Target, an ATP-cone domain-containing protein: MPKTVIKKDGRKEPFIKEKIVVSAVKSGASVEVARDIAEKIEEHPKDEIKTLWIRKQVSDELKLHNPDWLKRWYSYDKNVKRLHKYGY
Starting binder, a 90-residue minibinder: SENGLTKEDYRELDRVYSSIAGNPGPSDEEVLDFLQVRFKALKKQGSPKARKQIRETYEIARNMAKHISPSDPVAKKYDELLAEIERELQ

The binder is a bundle of three helices, and it meets the target mainly through helix 2, helix 3 and the loop joining helices 1 and 2. On the target, the site mixes a greasy strip (Val21, Val22, Val25, Val31), several positive side chains (Lys7, Lys19, Lys26, Arg55), a few negative ones (Glu13, Glu18, Glu32) and two exposed aromatics, Trp73 and Tyr88. In the starting model, the binder's Phe34 and Val31 cover the valines, Ile60, Asn63 and Met64 sit around Glu18, and Pro24 rests on Thr51, Ile54, Arg55 and Trp73.

Each verdict on binding below comes from a computed estimate of the interface, and the structures are models too; nothing here is measured. Each variant is compared with the template, meaning the best design so far, which at first is the starting binder. Pause at each question and guess before reading on.

Start with Arg38, on the binder's helix 2. It only brushes the target's Val25, Val31 and Tyr88. Judge the p.Arg38Met variant: does binding to the target drop?

Prediction: Yes, it drops sharply. Met38 finds no lasting contact, the binder shifts, and Ile60 loses its packing on the target's Val21 and Val31. Losing the positive charge may matter, but contacts this slight don't fully explain so large a fall. The template stays.

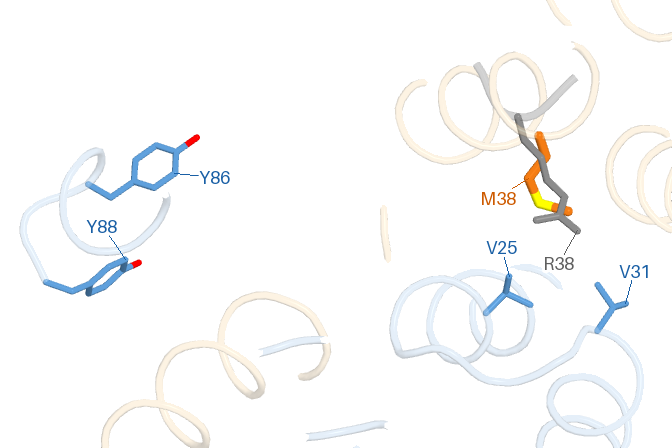
Close-up of p.Arg38Met, with the old side chain in gray, the new one in orange and the target's Val25, Val31, Tyr86 and Tyr88 in blue. These views use one predicted model apiece and draw its polar contacts as dashes; a bond that most other predictions lack is treated as absent in the text.

The same change now comes with two more. In the template, the binder's Leu5 packs on the target's Tyr88, and Ser18 just reaches Tyr76. Could you possibly give me your verdict on p.Leu5Met + p.Ser18Ala + p.Arg38Met: a help, a hindrance, or neither for binding the target?

Prediction: A hindrance, and a large one. The model can't place this variant reliably, so there are no new contacts to read. Arg38Met is already costly alone, so the other two changes can't be judged here. The template stays.

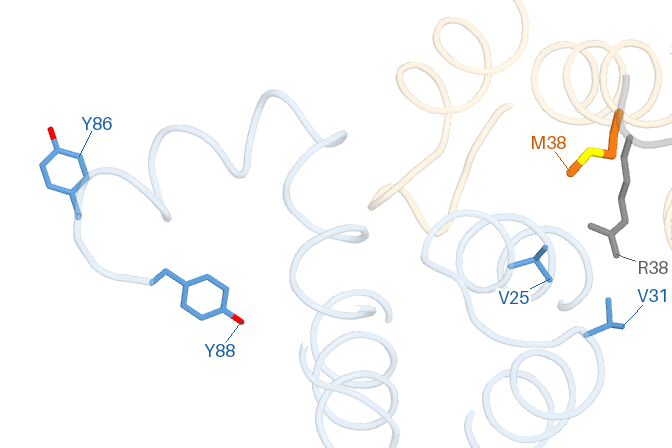
Close-up of Arg38Met from this variant, with the target's Val25, Val31, Tyr86 and Tyr88.

Next come Ser18 again, Pro26 in the loop, which packs on the target's Lys19 and bonds to it through its backbone, and Phe34, which packs on Val22, Val25 and Lys26. For my report I need a short answer, if you would be so kind: what is the expected effect of p.Ser18Val + p.Pro26Trp + p.Phe34Ile on binding?

Prediction: Expected to diminish binding, by a wide margin. Trp26 keeps the backbone bond to Lys19 but packs on Lys26 instead, while Ile34 no longer reaches Val25. The smaller, non-aromatic Ile34 may cover the valines less well, though the three changes can't be separated. The template stays.

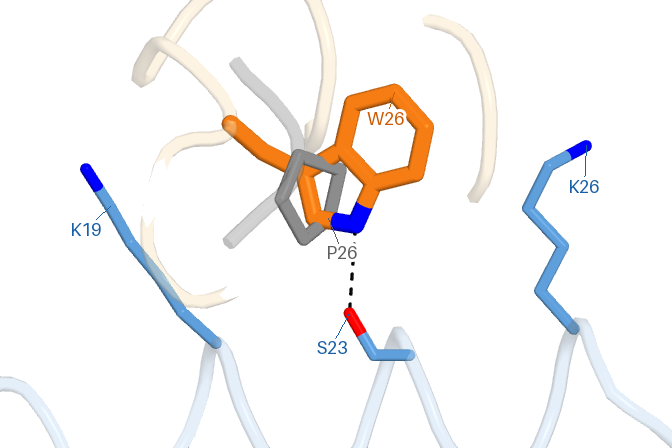
Close-up of Pro26Trp, with the target's Lys19, Ser23 and Lys26.

Two loop prolines change together with a helix 3 residue. Pro24 packs on the target's Thr51, Ile54, Arg55 and Trp73, Pro26 holds Lys19, and Ile60 packs on Glu18, Val21 and Val31. Judge the p.Pro24Trp + p.Pro26Asp + p.Ile60His variant: does binding to the target drop?

Prediction: Yes, it drops sharply. No trustworthy placement emerges. One plausible cause is the polar histidine replacing a greasy residue beside two valines, but any of the three could be at fault. The template stays.

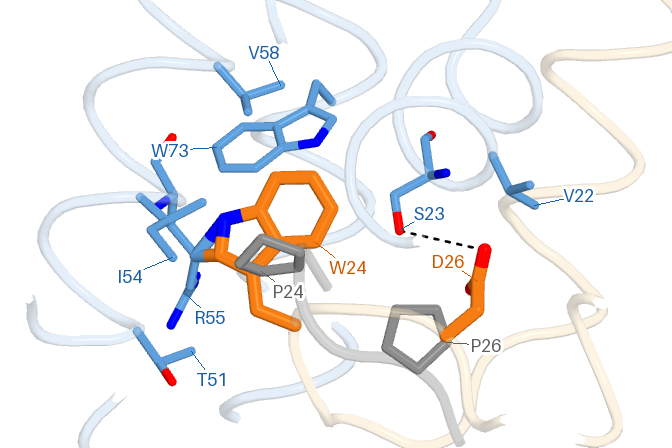
Close-up of Pro24Trp and Pro26Asp, with the target's Val22, Ser23, Thr51, Ile54, Arg55, Val58 and Trp73.

This variant touches all three helices. Tyr17 packs on the target's Lys26, Arg38 makes its slight contacts, and Glu56 packs on Val31. Could you possibly give me your verdict on p.Tyr17His + p.Arg38Lys + p.Glu56Ala: a help, a hindrance, or neither for binding the target?

Prediction: A hindrance, again a large one. The model is too unsure of the binder's position to show new contacts. Lys38 keeps the positive charge, so charge alone doesn't rescue the group, and nothing here isolates a culprit. The template stays.

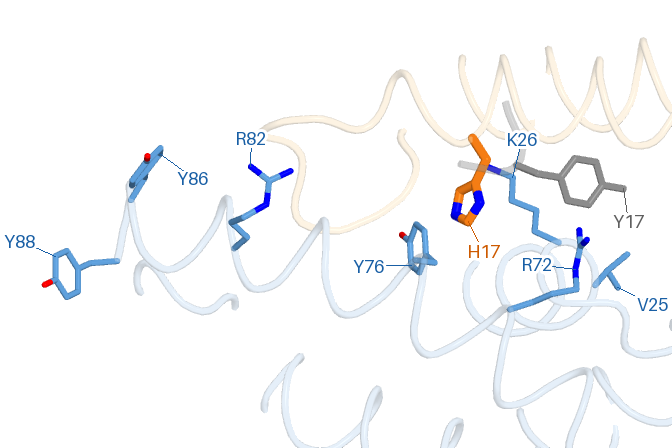
Close-up of Tyr17His, with the target's Val25, Lys26, Arg72, Tyr76, Arg82, Tyr86 and Tyr88.

Now a single change on helix 3, where Met64 packs on the target's Glu18 and Lys19. For my report I need a short answer, if you would be so kind: what is the expected effect of p.Met64Asn on binding?

Prediction: Expected to diminish binding, strongly. Asn64 still packs on Glu18 but lets go of Lys19. Its neighbors suffer too: Ile60 loses its packing on Glu18, and Asn63 its hydrogen bond there. A shorter, polar side chain probably offers less surface to bury. The template stays.

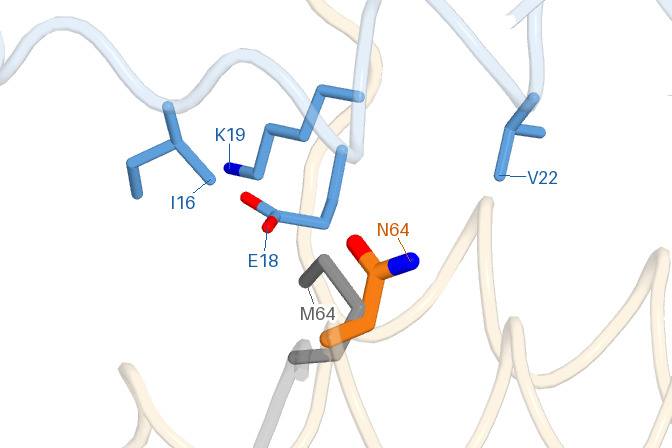
Close-up of Met64Asn, with the target's Ile16, Glu18, Lys19 and Val22.

Glu59, also on helix 3, has only a glancing contact with the target's Glu18. Judge the p.Glu59Tyr variant: does binding to the target drop?

Prediction: Yes, it drops plainly, if less severely than in the variants above. Tyr59 settles on nothing, the binder shifts, and Gly22 loses its backbone bond with the target's Trp73. The contacts don't show why a residue that does so little should matter. The template stays.

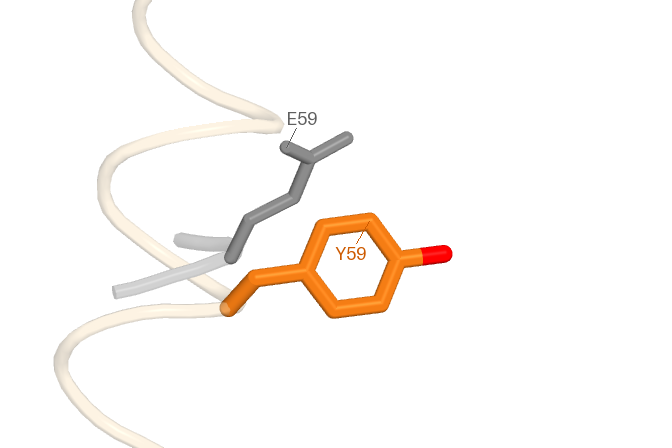
Close-up of Glu59Tyr, where no target residue is close enough to be drawn.

Glu56 packs on the target's Val31, and this time it changes alone. Could you possibly give me your verdict on p.Glu56Gln: a help, a hindrance, or neither for binding the target?

Prediction: Neither, really. Gln56 still packs on Val31 and adds a hydrogen bond to the target's Glu32. The two side chains are nearly the same size, which probably explains why the packing survives; the extra bond brings no visible gain. The template stays.

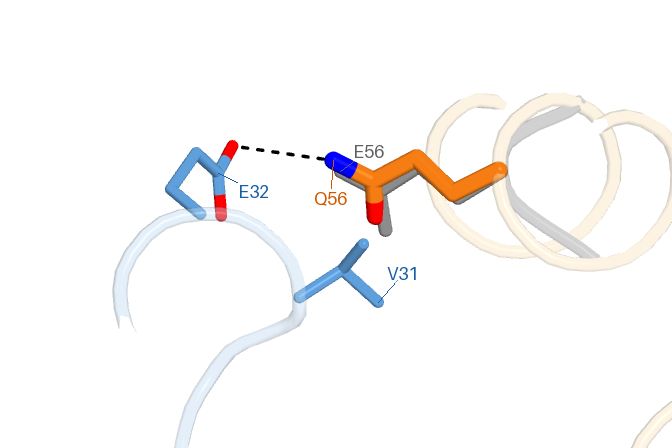
Close-up of Glu56Gln, with the target's Val31 and Glu32.

Back to the loop and the end of helix 1. Asp14 grazes the target's Leu83, Asn23 bonds to Ser23 through its backbone, and Pro24 packs on its four residues. For my report I need a short answer, if you would be so kind: what is the expected effect of p.Asp14Ser + p.Asn23Gln + p.Pro24Ala on binding?

Prediction: Expected to have no real effect. Ala24 is smaller and keeps only Arg55, while the longer Gln23 now packs on and bonds to the target's Lys26. These may offset each other. Gly22 also loses its bond with Trp73 here, without a fall. The template stays.

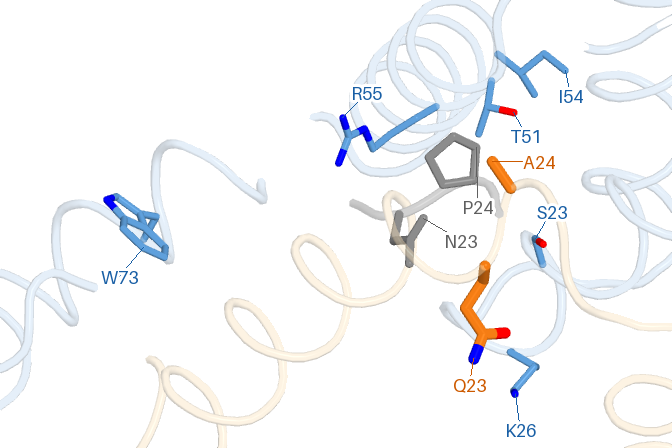
Close-up of Asn23Gln and Pro24Ala, with the target's Ser23, Lys26, Thr51, Ile54, Arg55 and Trp73.

Three more changes around the loop. Ser19 and Ala21 make only slight contacts, with the target's Lys26 and with Arg72 and Trp73, whereas Asp28 forms a salt bridge with Lys19. Judge the p.Ser19Gln + p.Ala21Pro + p.Asp28Lys variant: does binding to the target drop?

Prediction: No, it climbs. That is surprising, since Lys28 gives up the salt bridge and brings a second positive charge near Lys19. Pro21 gains packing on the target's Ser27, but the contacts don't account for the gain, and no one change can take the credit. All three carry forward in the new template.

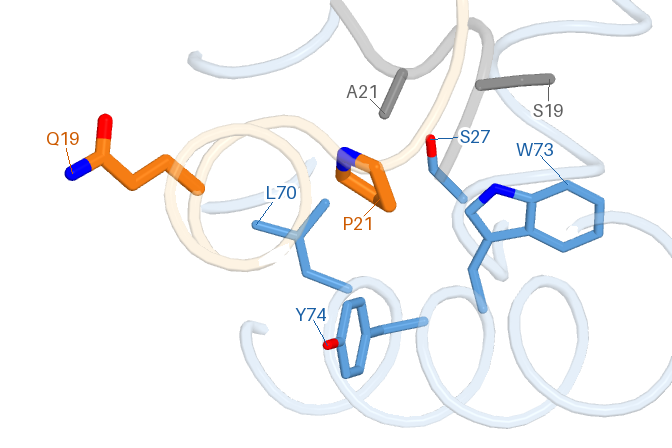
Close-up of Ser19Gln and Ala21Pro, with the old binder laid onto the new pose and the target's Ser27, Leu70, Trp73 and Tyr74.

On helix 1, Tyr10 packs on the target's Tyr88, one ring near another. Could you possibly give me your verdict on p.Tyr10Lys: a help, a hindrance, or neither for binding the target?

Prediction: Neither, really. Lys10 holds on to nothing, yet the estimate stays level. The binder shifts a little and Met64 picks up packing on the target's Ile16, which may make up for the lost ring. The template stays.

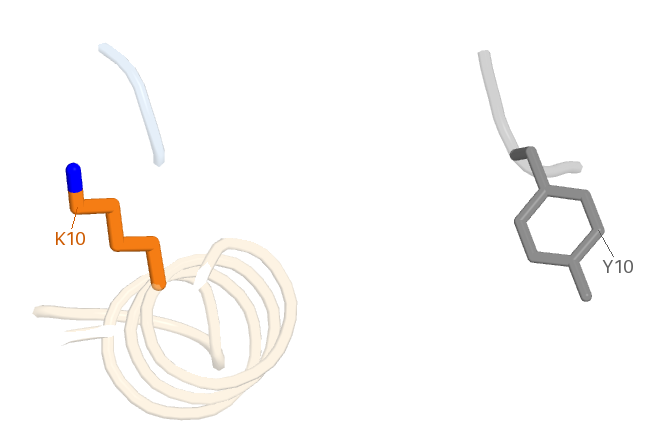
Close-up of Tyr10Lys, with the old binder laid onto the new pose and no target residue close enough to be drawn.

In the current template, Pro21 packs on the target's Ser27, Pro24 on Thr51, Ile54 and Arg55, and Glu56 on Val31. For my report I need a short answer, if you would be so kind: what is the expected effect of p.Pro21Tyr + p.Pro24His + p.Glu56Ile on binding?

Prediction: Expected to diminish binding, by a wide margin. Tyr21 packs on Ser23, Lys26 and Ser27, His24 moves to Lys7, and Ile56 adds Arg35 to Val31. These local gains come with a different overall placement of the binder, so they can't be weighed one by one. The template stays.

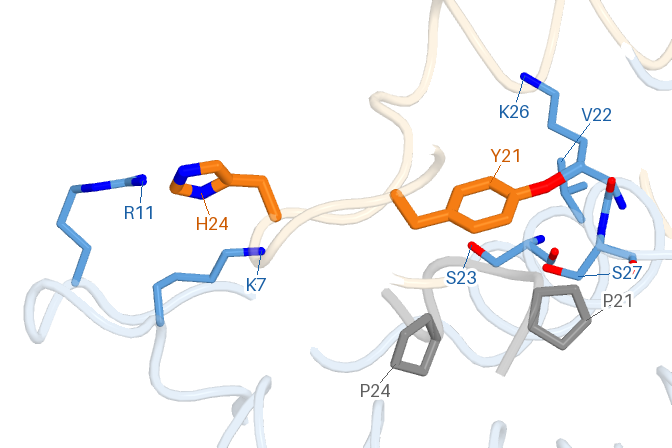
Close-up of Pro21Tyr and Pro24His, with the old binder laid onto the new pose and the target's Lys7, Arg11, Val22, Ser23, Lys26 and Ser27.

Ile20 sits in the loop and, in this template, has no lasting contact with the target. Judge the p.Ile20Asp variant: does binding to the target drop?

Prediction: No, it climbs. Asp20 touches nothing either, but the binder shifts and Gly22 gains a backbone hydrogen bond to the target's Arg55. A charged residue probably suits an uncovered loop position better than a greasy one. Asp20 joins the template.

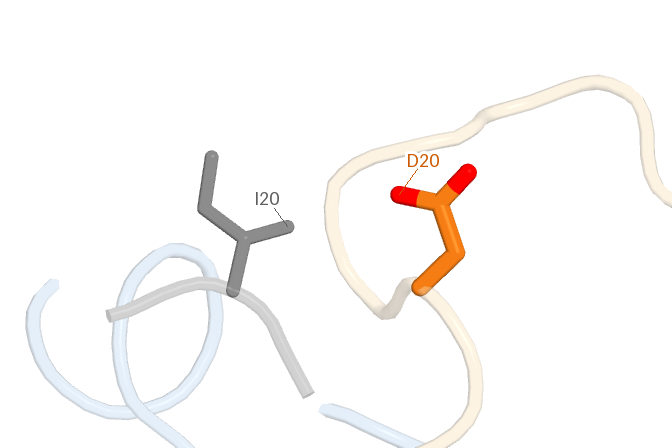
Close-up of Ile20Asp, with the old binder laid onto the new pose and no target residue close enough to be drawn.

Three positions change at once. Val16 lightly touches the target's Lys26, Met64 packs on Glu18 and Lys19, and His67 packs on Ile16. Could you possibly give me your verdict on p.Val16Glu + p.Met64Glu + p.His67Ile: a help, a hindrance, or neither for binding the target?

Prediction: A hindrance, and a large one. The model offers no dependable pose. Glu64 would put a negative charge near the target's Glu18, a likely problem, but the other two changes may share the blame. The template stays.

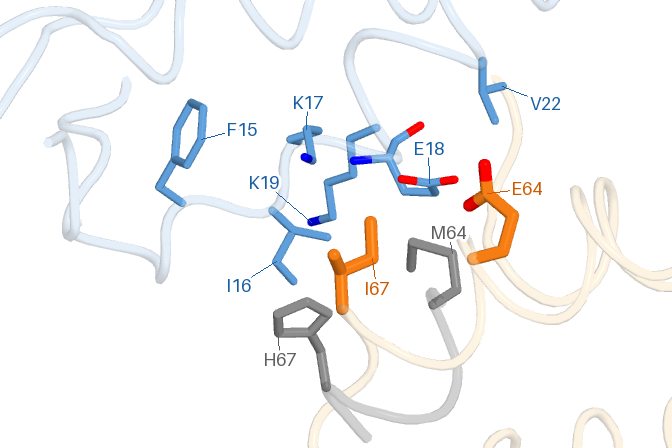
Close-up of Met64Glu and His67Ile, with the variant laid onto the template's pose and the target's Phe15, Ile16, Lys17, Glu18, Lys19 and Val22.

Ser18, on helix 1, has a faint contact with the target's Tyr76 and now changes alone. For my report I need a short answer, if you would be so kind: what is the expected effect of p.Ser18Met on binding?

Prediction: Expected to have no real effect. Met18 is larger but merely grazes Asp77, and Gln45 gains packing on Tyr88. The position probably lies too near the rim for added size to count. The template stays.

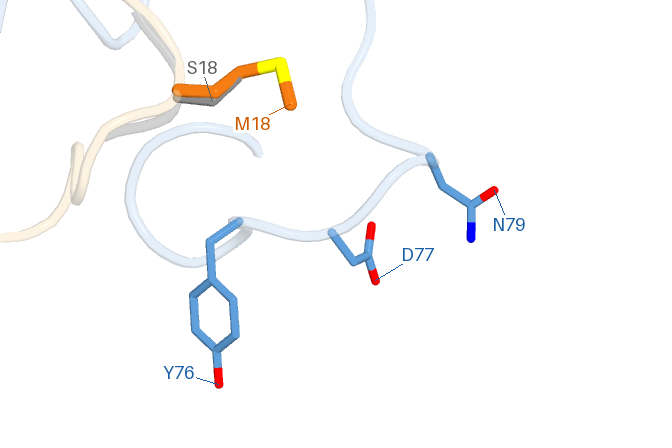
Close-up of Ser18Met, with the target's Tyr76, Asp77 and Asn79.

Gly22 has no side chain, and its backbone bonds to the target's Arg55 and Trp73. Judge the p.Gly22Asp variant: does binding to the target drop?

Prediction: Yes, it drops sharply. Asp22 loses both bonds, Gly25 loses its backbone bond to Lys7, and Tyr17 leaves Tyr88. New contacts from Glu2, Asn3 and Tyr10 don't make up for this. Any side chain here probably takes up room the close backbone contact needs. The template stays.

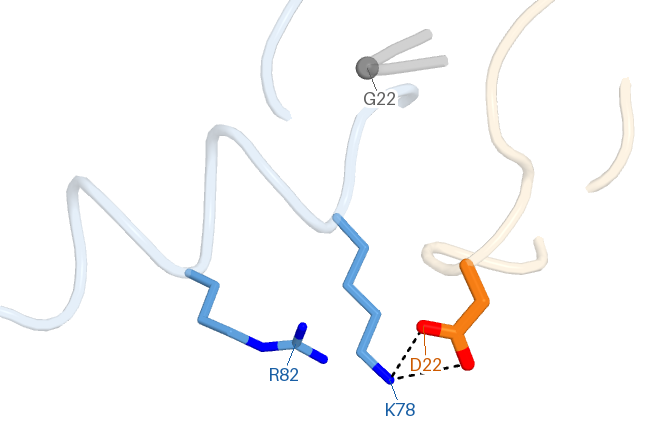
Close-up of Gly22Asp, with the old binder laid onto the new pose and the target's Lys78 and Arg82.

Pro21 now makes light contacts with the target's Ser23, Ser27, Arg72 and Trp73, Glu59 grazes Glu18, and Met64 packs on Glu18 and Lys19. Could you possibly give me your verdict on p.Pro21Asn + p.Glu59Arg + p.Met64Trp: a help, a hindrance, or neither for binding the target?

Prediction: A hindrance, and a large one. Once more the binder has no reliable position. Trp64 may be too bulky for the space Met64 fills, but the three changes can't be told apart. The template stays.

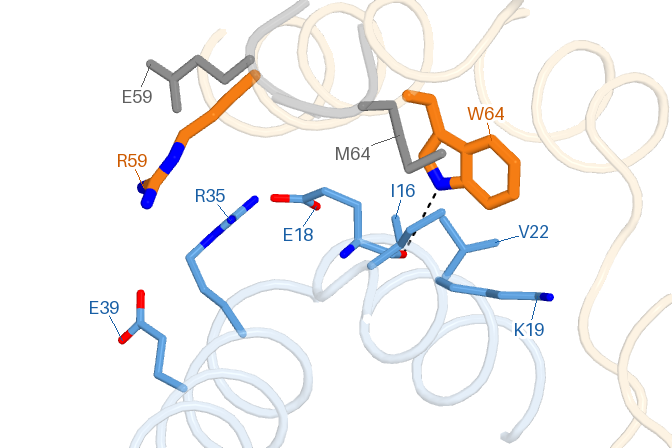
Close-up of Glu59Arg and Met64Trp, with the target's Ile16, Glu18, Lys19, Val22, Arg35 and Glu39.

Last in the loop is Gly25, whose backbone bonds to the target's Lys7 and which has no side chain to offer. For my report I need a short answer, if you would be so kind: what is the expected effect of p.Gly25His on binding?

Prediction: Expected to enhance binding. His25 keeps the backbone bond, packs on Val5, Glu13, Phe15 and Lys19, and its side chain bonds to Glu13 and to the backbone of Ile16. An aromatic yet polar ring can probably do both jobs at once. Elsewhere, Glu30 forms a salt bridge with Lys26. His25 joins the template.

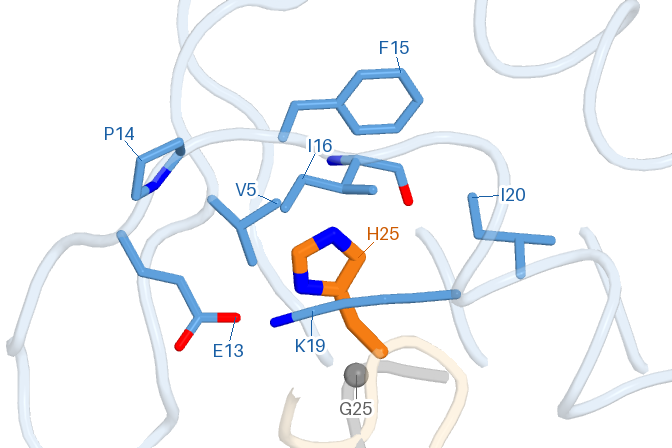
Close-up of Gly25His, with the target's Val5, Glu13, Pro14, Phe15, Ile16, Lys19 and Ile20.

That variant is the best of the series. It carries Ser19Gln, Ile20Asp, Ala21Pro, Gly25His and Asp28Lys, and its predicted binding is far better than the starting binder's.

Final design: SENGLTKEDYRELDRVYSQDPGNPHPSKEEVLDFLQVRFKALKKQGSPKARKQIRETYEIARNMAKHISPSDPVAKKYDELLAEIERELQ

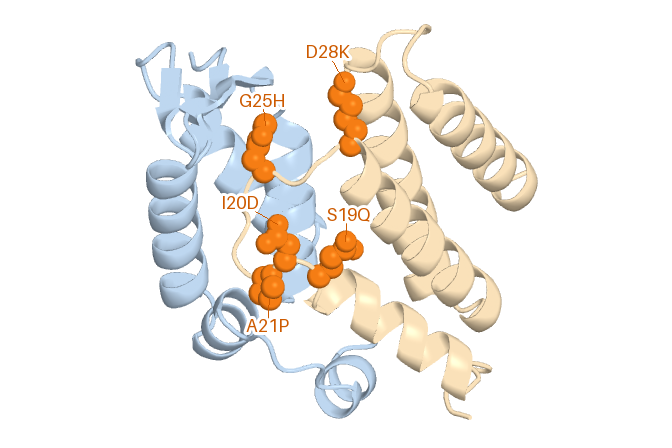
The whole final complex, with the target in pale blue, the binder in pale orange and the side chains that differ from the start as orange spheres.

What, then, do the predictions favor against this target? In the loop, they favor a glycine at 22, where the backbone itself meets Arg55 and Trp73, and a histidine at 25, which reaches the pocket around Glu13, Phe15 and Ile16. Aspartate suits position 20, which faces no target residue. Proline at 21 arrives in a successful group, so its own share is unknown. Pro24 tolerates alanine in one group, while tryptophan and histidine appear only in groups that fall.

On helix 3, keep a long, greasy methionine at 64: asparagine fails alone, and glutamate and tryptophan fail in company. Ile60 and Asn63 work beside it around Glu18; the first is tested only within a group, the second never. On helix 2, Val31 and Phe34 supply the greasy cover for the target's valines, though Val31 is untested and Phe34 changes only in a group. Keep Arg38 and Glu59 too, even though their contacts are too slight to explain their importance.

Other positions are more forgiving. Tyr10 can become lysine, Ser18 methionine and Glu56 glutamine with little predicted change. What to avoid is a side chain at Gly22, a polar or bulky replacement for Met64, and the habit of judging a change by its contact count: one variant gains contacts and falls, while another gives up a salt bridge and climbs.